Scientist: The target is a rhodanese domain-containing protein from Ciona: RESQKISVPELKLLLEKSDPLVIDVRNASEIESSGSIASKRNINIPFIDLDKELCLSNEDFKVKYGVNKPLPDGSDAIFHCMKGGRGSKAVVVAEKQGMEKARNLEGGYSLWSSQ

The starting design is an 84-residue minibinder: QEIDLEELEVEIERYFGDVYEEEFSEDYIDDDLALLEEILRKLGMSPSSIKKIIKKMKKKFKKNYTKSLKGFVKAVMKLVRLAQ

Modelled complex:
């Protein structure tokens, strides 16, 4: 589980050095009320849709979200939710589809926005 | 109008289902309730009914947080059955 986590300071550095795909698995209403992580590649896939949406072809995913799917091993995929619970489940979903390097933002948006 | 209780149970178990690896934690109550809200919306429950169910679940878990999926399902099913 330690290999499947990223801390807030680590994500800040990753955003400076590269272009990870940040996948917010909160409900849309949570984003409207609380905001989202500012990054070049940030999309919202509510957790209940995640397994289906990750099965889309890269073409269909790009049409729907405006960005390519994460790398097959998930090394550029950062999942998060509000406090970390849905994000940890999201990593398990991704891992079952081969994305073994996908990571969950520890503490979710709540911790991110407080720092 | 009324949501299918058998479908509700199946959907809760589907999205919460790795109980022994994803046991309920007080730290994740808000995430768990947000996920429940989305399941109820997907099944067609009205926003006002969802709000009432979520509020009652939150109060229950502040007092007597269940650590098991079975307990969570039973509590949700009871509240939904009574609301319908």
């Amino acid at each position: 589980r330690e290999s499947q986590k990223i801390s807030v300071p680590e994500l800040k550095l990753l955003l400076e050095k590269s272009d990870p795909l940040v996948i917010d698995v909160r409900n849309a209403s949570e984003i409207e009320s609380s905001g989202s992580i500012a990054s070049k590649r940030n999309i919202n896939i509510p957790f209940i849709d995640l397994d289906k949406e990750l099965c889309l072809s890269n073409e269909d995913f790009k049409v729907k979200y405006g960005v390519n799917k994460p790398l097959p091993d998930g090394s550029d995929a950062i999942f998060h939710c509000m406090k970390g619970g849905r994000g940890s489940k999201a990593v398990v979903v991704a891992e079952k589809q081969g994305m073994e390097k996908a990571r969950n933002l520890e503490g979710g948006y709540s911790l991110w926005s407080s720092q | 109008q009324e949501i299918d209780l058998e479908e509700l149970e199946v959907e809760i178990e589907r999205y919460f289902g790795d109980v022994y690896e994803e046991e309920f934690s007080e730290d994740y109550i808000d995430d768990d309730l947000a996920l429940l809200e989305e399941i109820l919306r997907k099944l067609g429950m009205s926003p006002s009914s969802i709000k009432k169910i979520i509020k009652k679940m939150k109060k229950k878990f502040k007092k007597n947080y269940t650590k098991s999926l079975k307990g969570f399902v039973k509590a949700v099913m009871k509240l939904v059955r009574l609301a319908q």

Where do they meet?

Colleague: The binder's Asp31, in helix 2, hydrogen-bonds to the target's backbone from Met82 through Gly85 and forms a salt bridge with target Arg86. Binder Tyr28 and Asp30 lie alongside. The target's hydrophobic Phe47 and Ile48 form a patch covered by binder Tyr15, Leu35, Glu38 and Lys42, while binder Asp18 pairs with target Lys96. These structures and every effect on binding are computed predictions, not measurements.

Scientist: Each change goes into the parent sequence, the best binder so far. Give me a call on tyrosine in place of Lys42: keep, cut, or indifferent?

Colleague: Cut; predicted binding worsens. Tyrosine rests against target Ile48 as lysine does, but removes a positive charge from helix 2, which may matter here. Binder Val19 gains contact with target Val92, while binder Ala34 loses its backbone hydrogen bond to target Asn27.

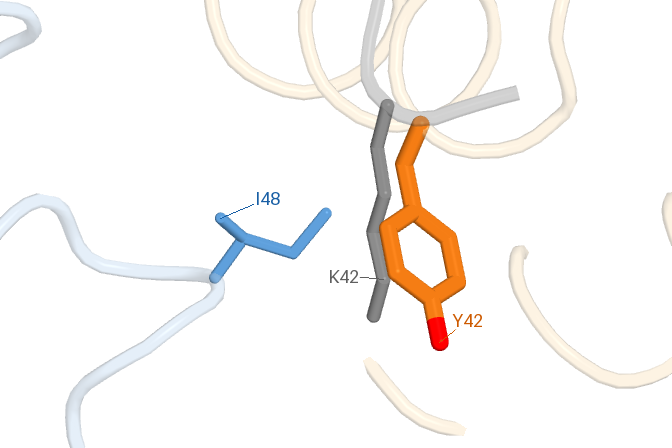
Tyrosine (orange) in place of Lys42 (gray), beside target Ile48 (blue). Only one of the repeated predictions is pictured each time, with dashes for its possible hydrogen bonds; some don't hold up in repeat predictions, and the text doesn't count them.

Scientist: Is a variant with alanine in place of Asp31, histidine in place of Glu38 and tyrosine in place of Ile39 a gain or a loss?

Colleague: A large predicted loss. The binder can no longer be placed reliably. Alanine cannot supply Asp31's polar bonds, and Glu38, which contacts target Asn27 and Ile48, goes too. Ile39 only grazes the target. This variant cannot apportion the blame.

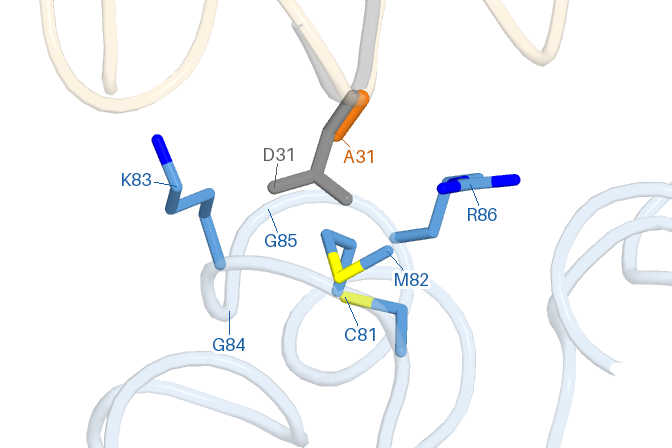
Alanine in place of Asp31, overlaid on the parent's pose beside target Cys81 through Arg86.

Scientist: With only tyrosine in place of Asp31, does binding go down?

Colleague: Yes, predicted binding falls steeply, and no trustworthy bound arrangement emerges. A bulky, neutral ring presumably cannot substitute for a small carboxylate nestled against the target's backbone.

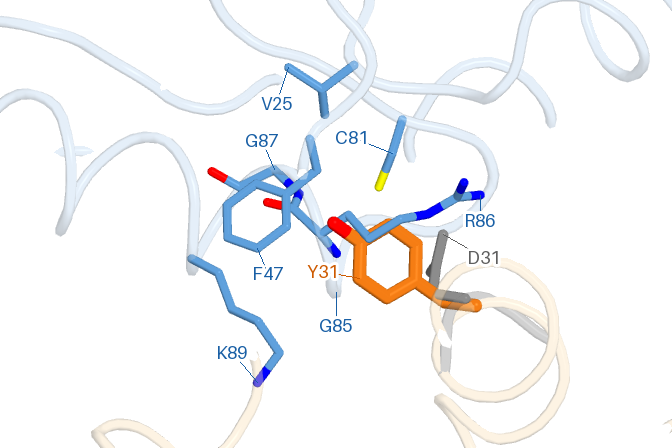
Tyrosine in place of Asp31, overlaid on the parent's pose near target Phe47, Cys81, Gly85 and Arg86.

Scientist: Does asparagine in place of Asp31 leave the target bound more firmly?

Colleague: No, far less firmly in the prediction, and the binder's position is again uncertain. Asparagine is about aspartate's size, but is neutral and trades a hydrogen-bond acceptor for a donor. That suggests the target's backbone amides and Arg86 need the carboxylate itself.

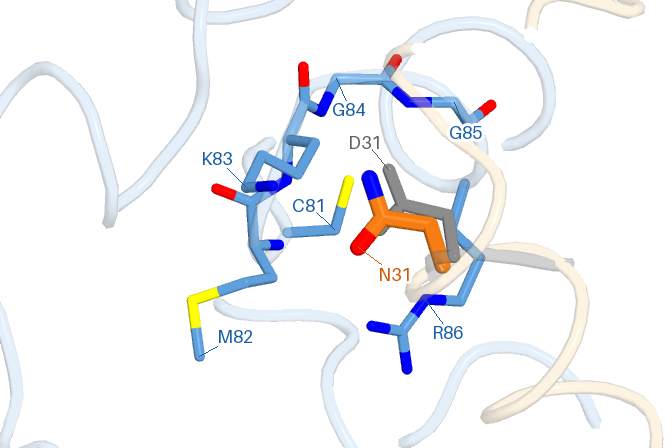
Asparagine in place of Asp31, overlaid on the parent's pose beside target Cys81 through Arg86.

Scientist: What do you expect valine in place of Asp18 to do to binding?

Colleague: I expect it to strengthen binding. This loop residue gives up its salt bridge to target Lys96 and settles against Lys89, Val92 and Val93 on a target helix. Covering that largely nonpolar surface plausibly outweighs an exposed charge pair. This becomes the parent sequence.

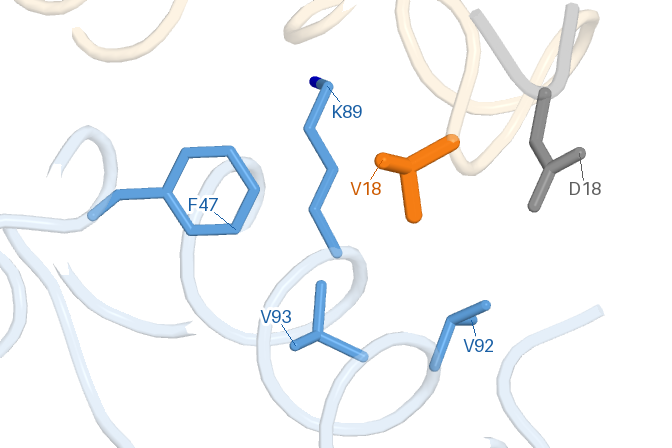
Valine in place of Asp18 near target Phe47, Lys89, Val92 and Val93, with the old binder overlaid on the new pose.

Scientist: Is it true that arginine in place of Lys42 leaves binding unaffected?

Colleague: No, predicted binding rises. Arginine keeps the contact with target Ile48 and adds a salt bridge to target Asp49, probably because it has more reach than lysine and the charge tyrosine lacks. Binder Asp31 and Leu35 gain contact with target Cys81 and Ile48 respectively, though binder Tyr15 loses its hydrogen bond to the Ile48 backbone. Arg42 joins the parent sequence.

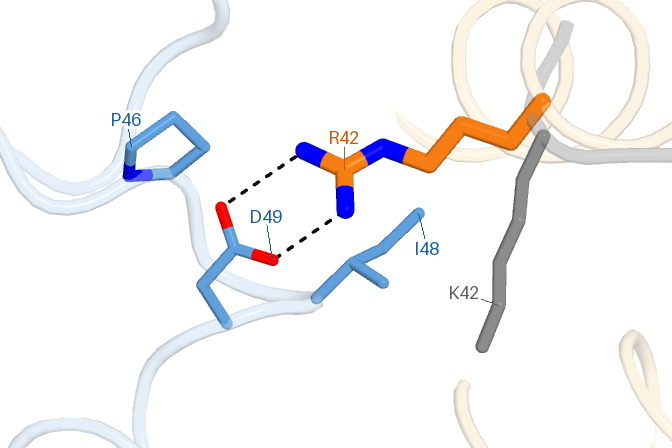
Arginine in place of Lys42, with target Pro46, Ile48 and Asp49.

Scientist: Keep, cut, or indifferent: tyrosine in place of Arg14, aspartate in place of Glu22 and methionine in place of Leu35?

Colleague: Cut; modelled binding worsens. Tyr14 gains a hydrogen bond to target Asp51, and position 22 stays unengaged. Met35 retains target Phe47 and Arg86 but trades Ile48 for Lys89, while binder Val18 loses target Val93. Branched leucine may fit the patch better, though its effect is not isolated.

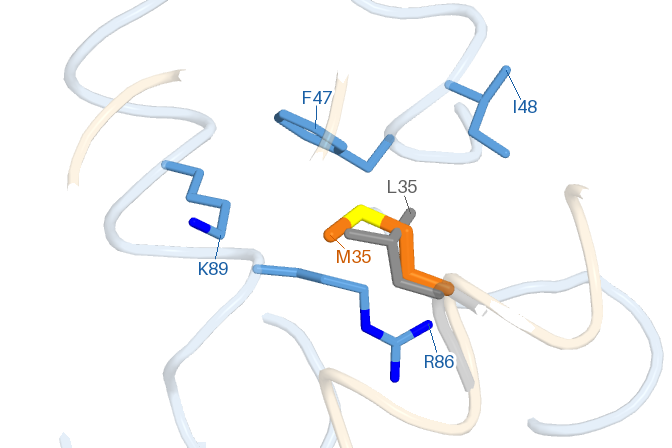
Methionine in place of Leu35, with target Phe47, Ile48, Arg86 and Lys89.

Scientist: Take arginine in place of Tyr15, methionine in place of Val18 and serine in place of Ala34. Gain or loss?

Colleague: A heavy loss, as computed. Arg15 pairs with target Asp51 but gives up tyrosine's contact with target Phe47. Met18 leaves target Lys89 and Val92 for Asp51 and Lys96, while Ser34 preserves the backbone bond to target Asn27. Binder Leu35 and Glu38 also come off target Ile48, so poorer hydrophobic coverage may be responsible.

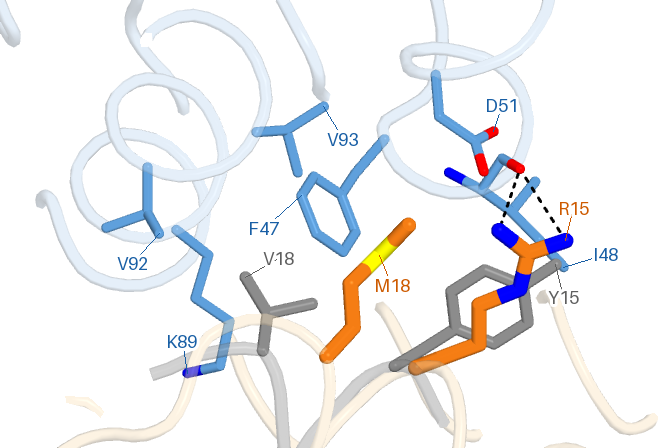
Methionine in place of Val18 and arginine in place of Tyr15, near target Phe47, Ile48, Asp51 and Val93.

Scientist: With glutamine in place of Val19, tyrosine in place of Glu22 and valine in place of Thr66, does binding go down?

Colleague: No, it is predicted to go up instead. All sit in binder loops. Unlike glutamate, Tyr22 lies against target Gly85 and Lys89. Gln19 gives up valine's packing against target Lys89 and Val92, and position 66 has no stable contact either way. Binder Val18 withdraws as binder Tyr20 meets target Phe47 and Lys89, and binder Tyr15 gains a backbone hydrogen bond to that lysine. Aromatic rings may suit the lysine's hydrocarbon stem, but no single change can take the credit. All three enter the parent sequence.

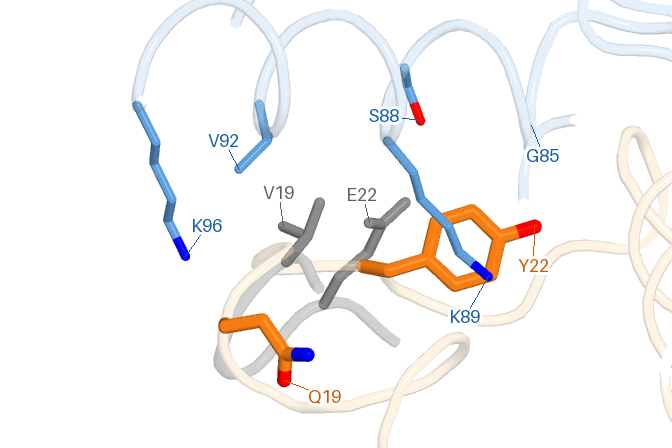
Glutamine in place of Val19 and tyrosine in place of Glu22, with target Gly85, Ser88, Lys89, Val92 and Lys96.

Scientist: Is the target held more firmly with glycine in place of Glu21, arginine in place of Glu23 and glutamate in place of Asp30?

Colleague: No, about as firmly in the model. Loop positions 21 and 23 stay unengaged. Glu30 exchanges the salt bridge with target Lys83 for packing against Met82 and Lys83. The binder's loop contacts also switch: Val18 returns to the target helix, while Tyr15 and Tyr20 lose their newly gained contacts. The parent sequence stands.

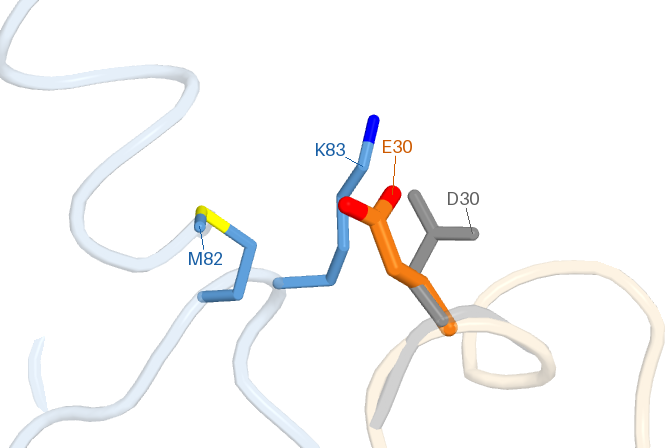
Glutamate in place of Asp30, with target Met82 and Lys83.

Scientist: What should aspartate in place of Glu11 do to binding, if anything?

Colleague: Probably nothing, by the prediction. Neither acid engages the target from this spot in helix 1. The same switch toward Val18 appears, with no obvious link to the change.

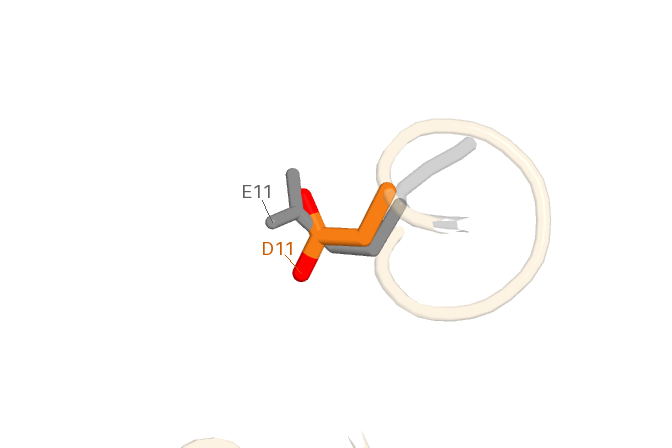
Aspartate in place of Glu11, with no target residue nearby.

Scientist: Does alanine in place of Leu79 leave binding unaffected?

Colleague: Yes, predicted binding is essentially unaffected. This helix 4 position has no lasting contact with the target, and shortening it leaves the interface intact.

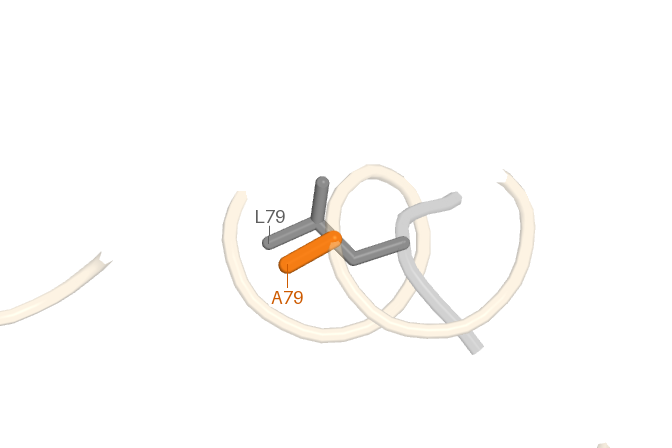
Alanine in place of Leu79, with no target residue close enough to draw.

Scientist: What is your call on arginine in place of Tyr15, leucine in place of Phe16 and serine in place of Asp31?

Colleague: Cut; computed binding worsens greatly. Ser31 touches target Gly85 and bonds to the Arg86 backbone, but loses aspartate's network. Arg15 again trades target Phe47 for Asp51, and sits near the target's like-charged Lys52. Position 16 only brushes target Lys89 either way. Binder Asp32 pairs with that lysine, while binder Tyr20 and Tyr22 lose packing. Given the earlier single changes, losing Asp31 could suffice.

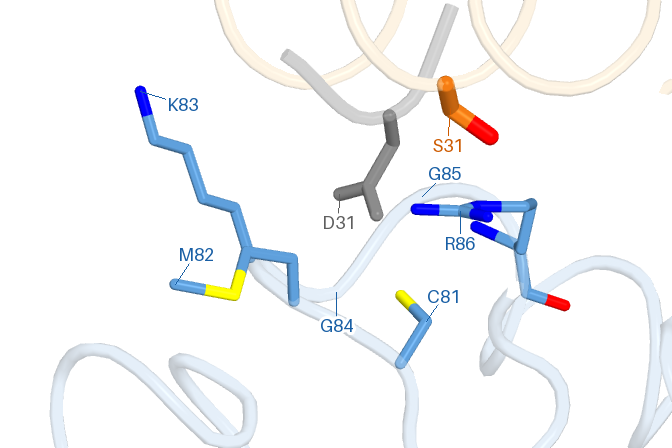
Serine in place of Asp31, with target Cys81 through Arg86.

Scientist: Is glutamate in place of Lys70 a gain or a loss?

Colleague: Seemingly neither; a predicted wash. The charge reversal lies in helix 4, off the interface. The loop contacts switch toward Val18 and binder Arg14 pairs with target Asp51, without net benefit.

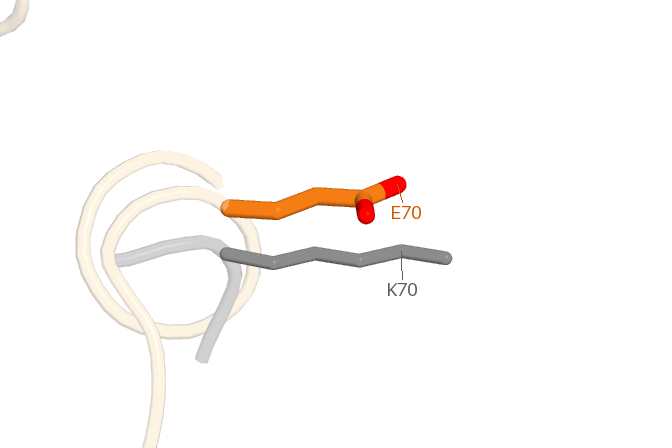
Glutamate in place of Lys70, with no target residue nearby.

Scientist: Does binding go down with glutamate in place of Asp30 alone?

Colleague: No, it stays level in the model. Packing against target Met82 and Lys83 again replaces the salt bridge, with other contacts unchanged. The longer side chain may compensate, or the bridge may contribute little.

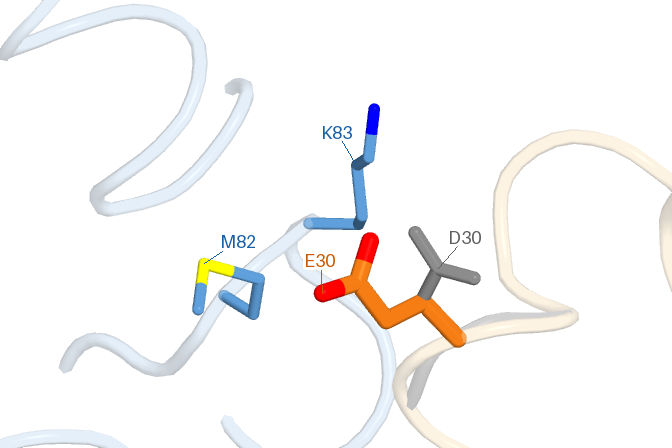
Glutamate in place of Asp30, beside target Met82 and Lys83.

Scientist: Do arginine in place of Glu23, glutamate in place of Asp30 and leucine in place of Tyr65 give a firmer hold?

Colleague: No, the predicted hold is much the same. Glu30 makes its familiar trade, loop positions 23 and 65 have no consistent target partner, and the switch toward Val18 recurs.

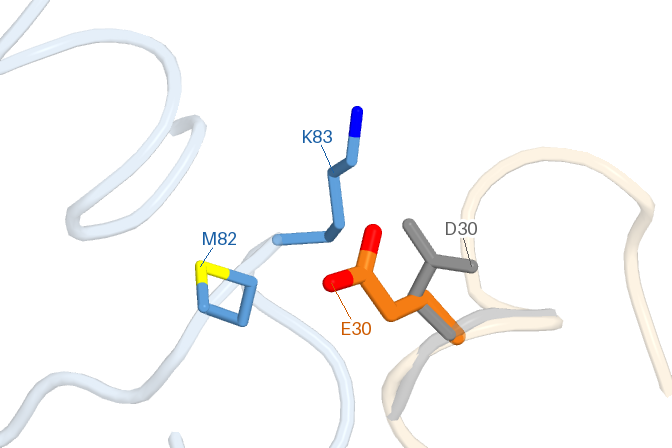
Glutamate in place of Asp30 in this variant, with target Met82 and Lys83.

Scientist: What do you expect from arginine in place of Lys52 on the binder?

Colleague: I expect no real effect on binding. This helix 3 position stays positive and off the interface. The loop contacts again shift toward Val18.

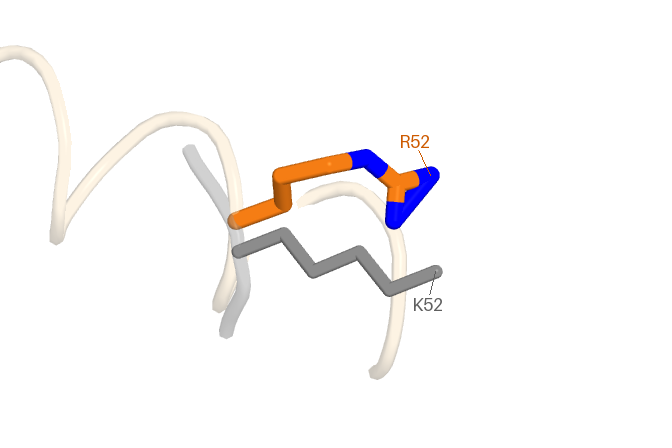
Arginine in place of binder Lys52, with no target residue nearby.

Scientist: Is binding unaffected by proline in place of Asp27?

Colleague: Essentially, yes, as modelled. Either residue only skims target Lys83, and the loop apparently tolerates proline's rigidity. Binder Tyr15 and Tyr20 lose their newer contacts, while binder Val18 touches target Lys89 and binder Gln19 hydrogen-bonds to target Ser88 and Lys89.

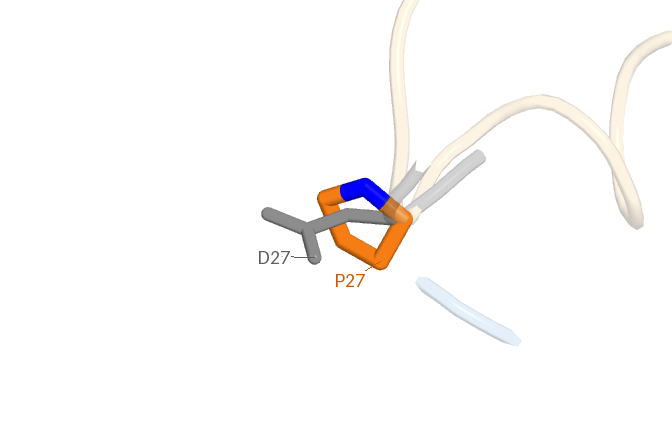
Proline in place of Asp27, with no target residue close enough to draw.

Scientist: Serine in place of Lys70: keep, cut, or indifferent?

Colleague: Indifferent; predicted binding is flat. Like lysine and glutamate here, serine finds no target partner. The switch toward Val18 recurs, and the parent sequence stands.

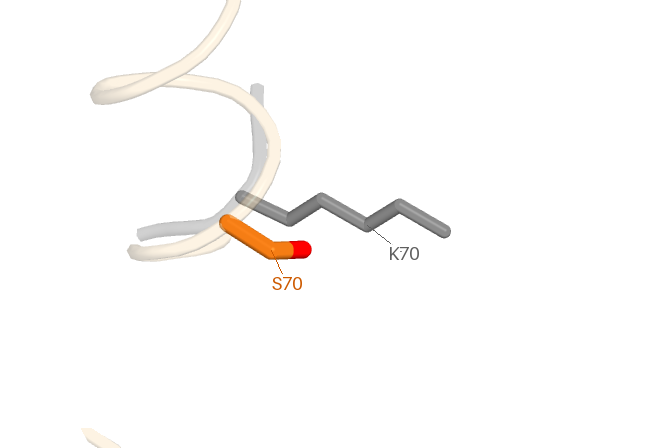
Serine in place of Lys70, with no target residue nearby.

Scientist: Which design is best overall?

Colleague: The one carrying Val18, Gln19, Tyr22, Arg42 and Val66. It has a confidently modelled interface and is predicted to bind far better than the start: QEIDLEELEVEIERYFGVQYEYEFSEDYIDDDLALLEEILRRLGMSPSSIKKIIKKMKKKFKKNYVKSLKGFVKAVMKLVRLAQ

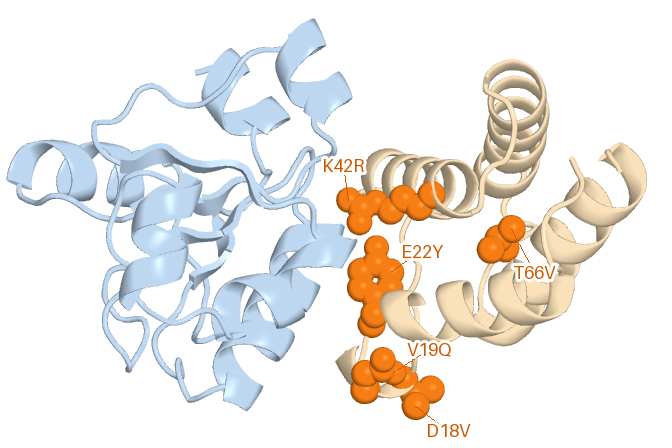
The final complex, with the target pale blue, the binder pale orange and side chains that differ from the start as orange spheres.

Scientist: So what does this target want from a binder?

Colleague: Above all, the predictions favor aspartate at binder position 31, facing the target's Met82 to Gly85 backbone and Arg86. They favor covering target Phe47 and Ile48 with hydrophobic side chains, here Tyr15 and Leu35, and placing arginine at 42 to reach target Asp49.

Around target Lys89, Val92 and Val93, they favor nonpolar or aromatic packing. Binder Tyr20 and Tyr22 provide it in the best design, although arrangements using Val18 fare similarly, so the exact loop contacts are uncertain. Binder position 30 accepts either acid, and single changes away from the interface offer little.

The predictions argue against replacing Asp31, even with asparagine, against tyrosine at 42, and against combinations that uncover the hydrophobic patch in exchange for a polar contact with target Asp51.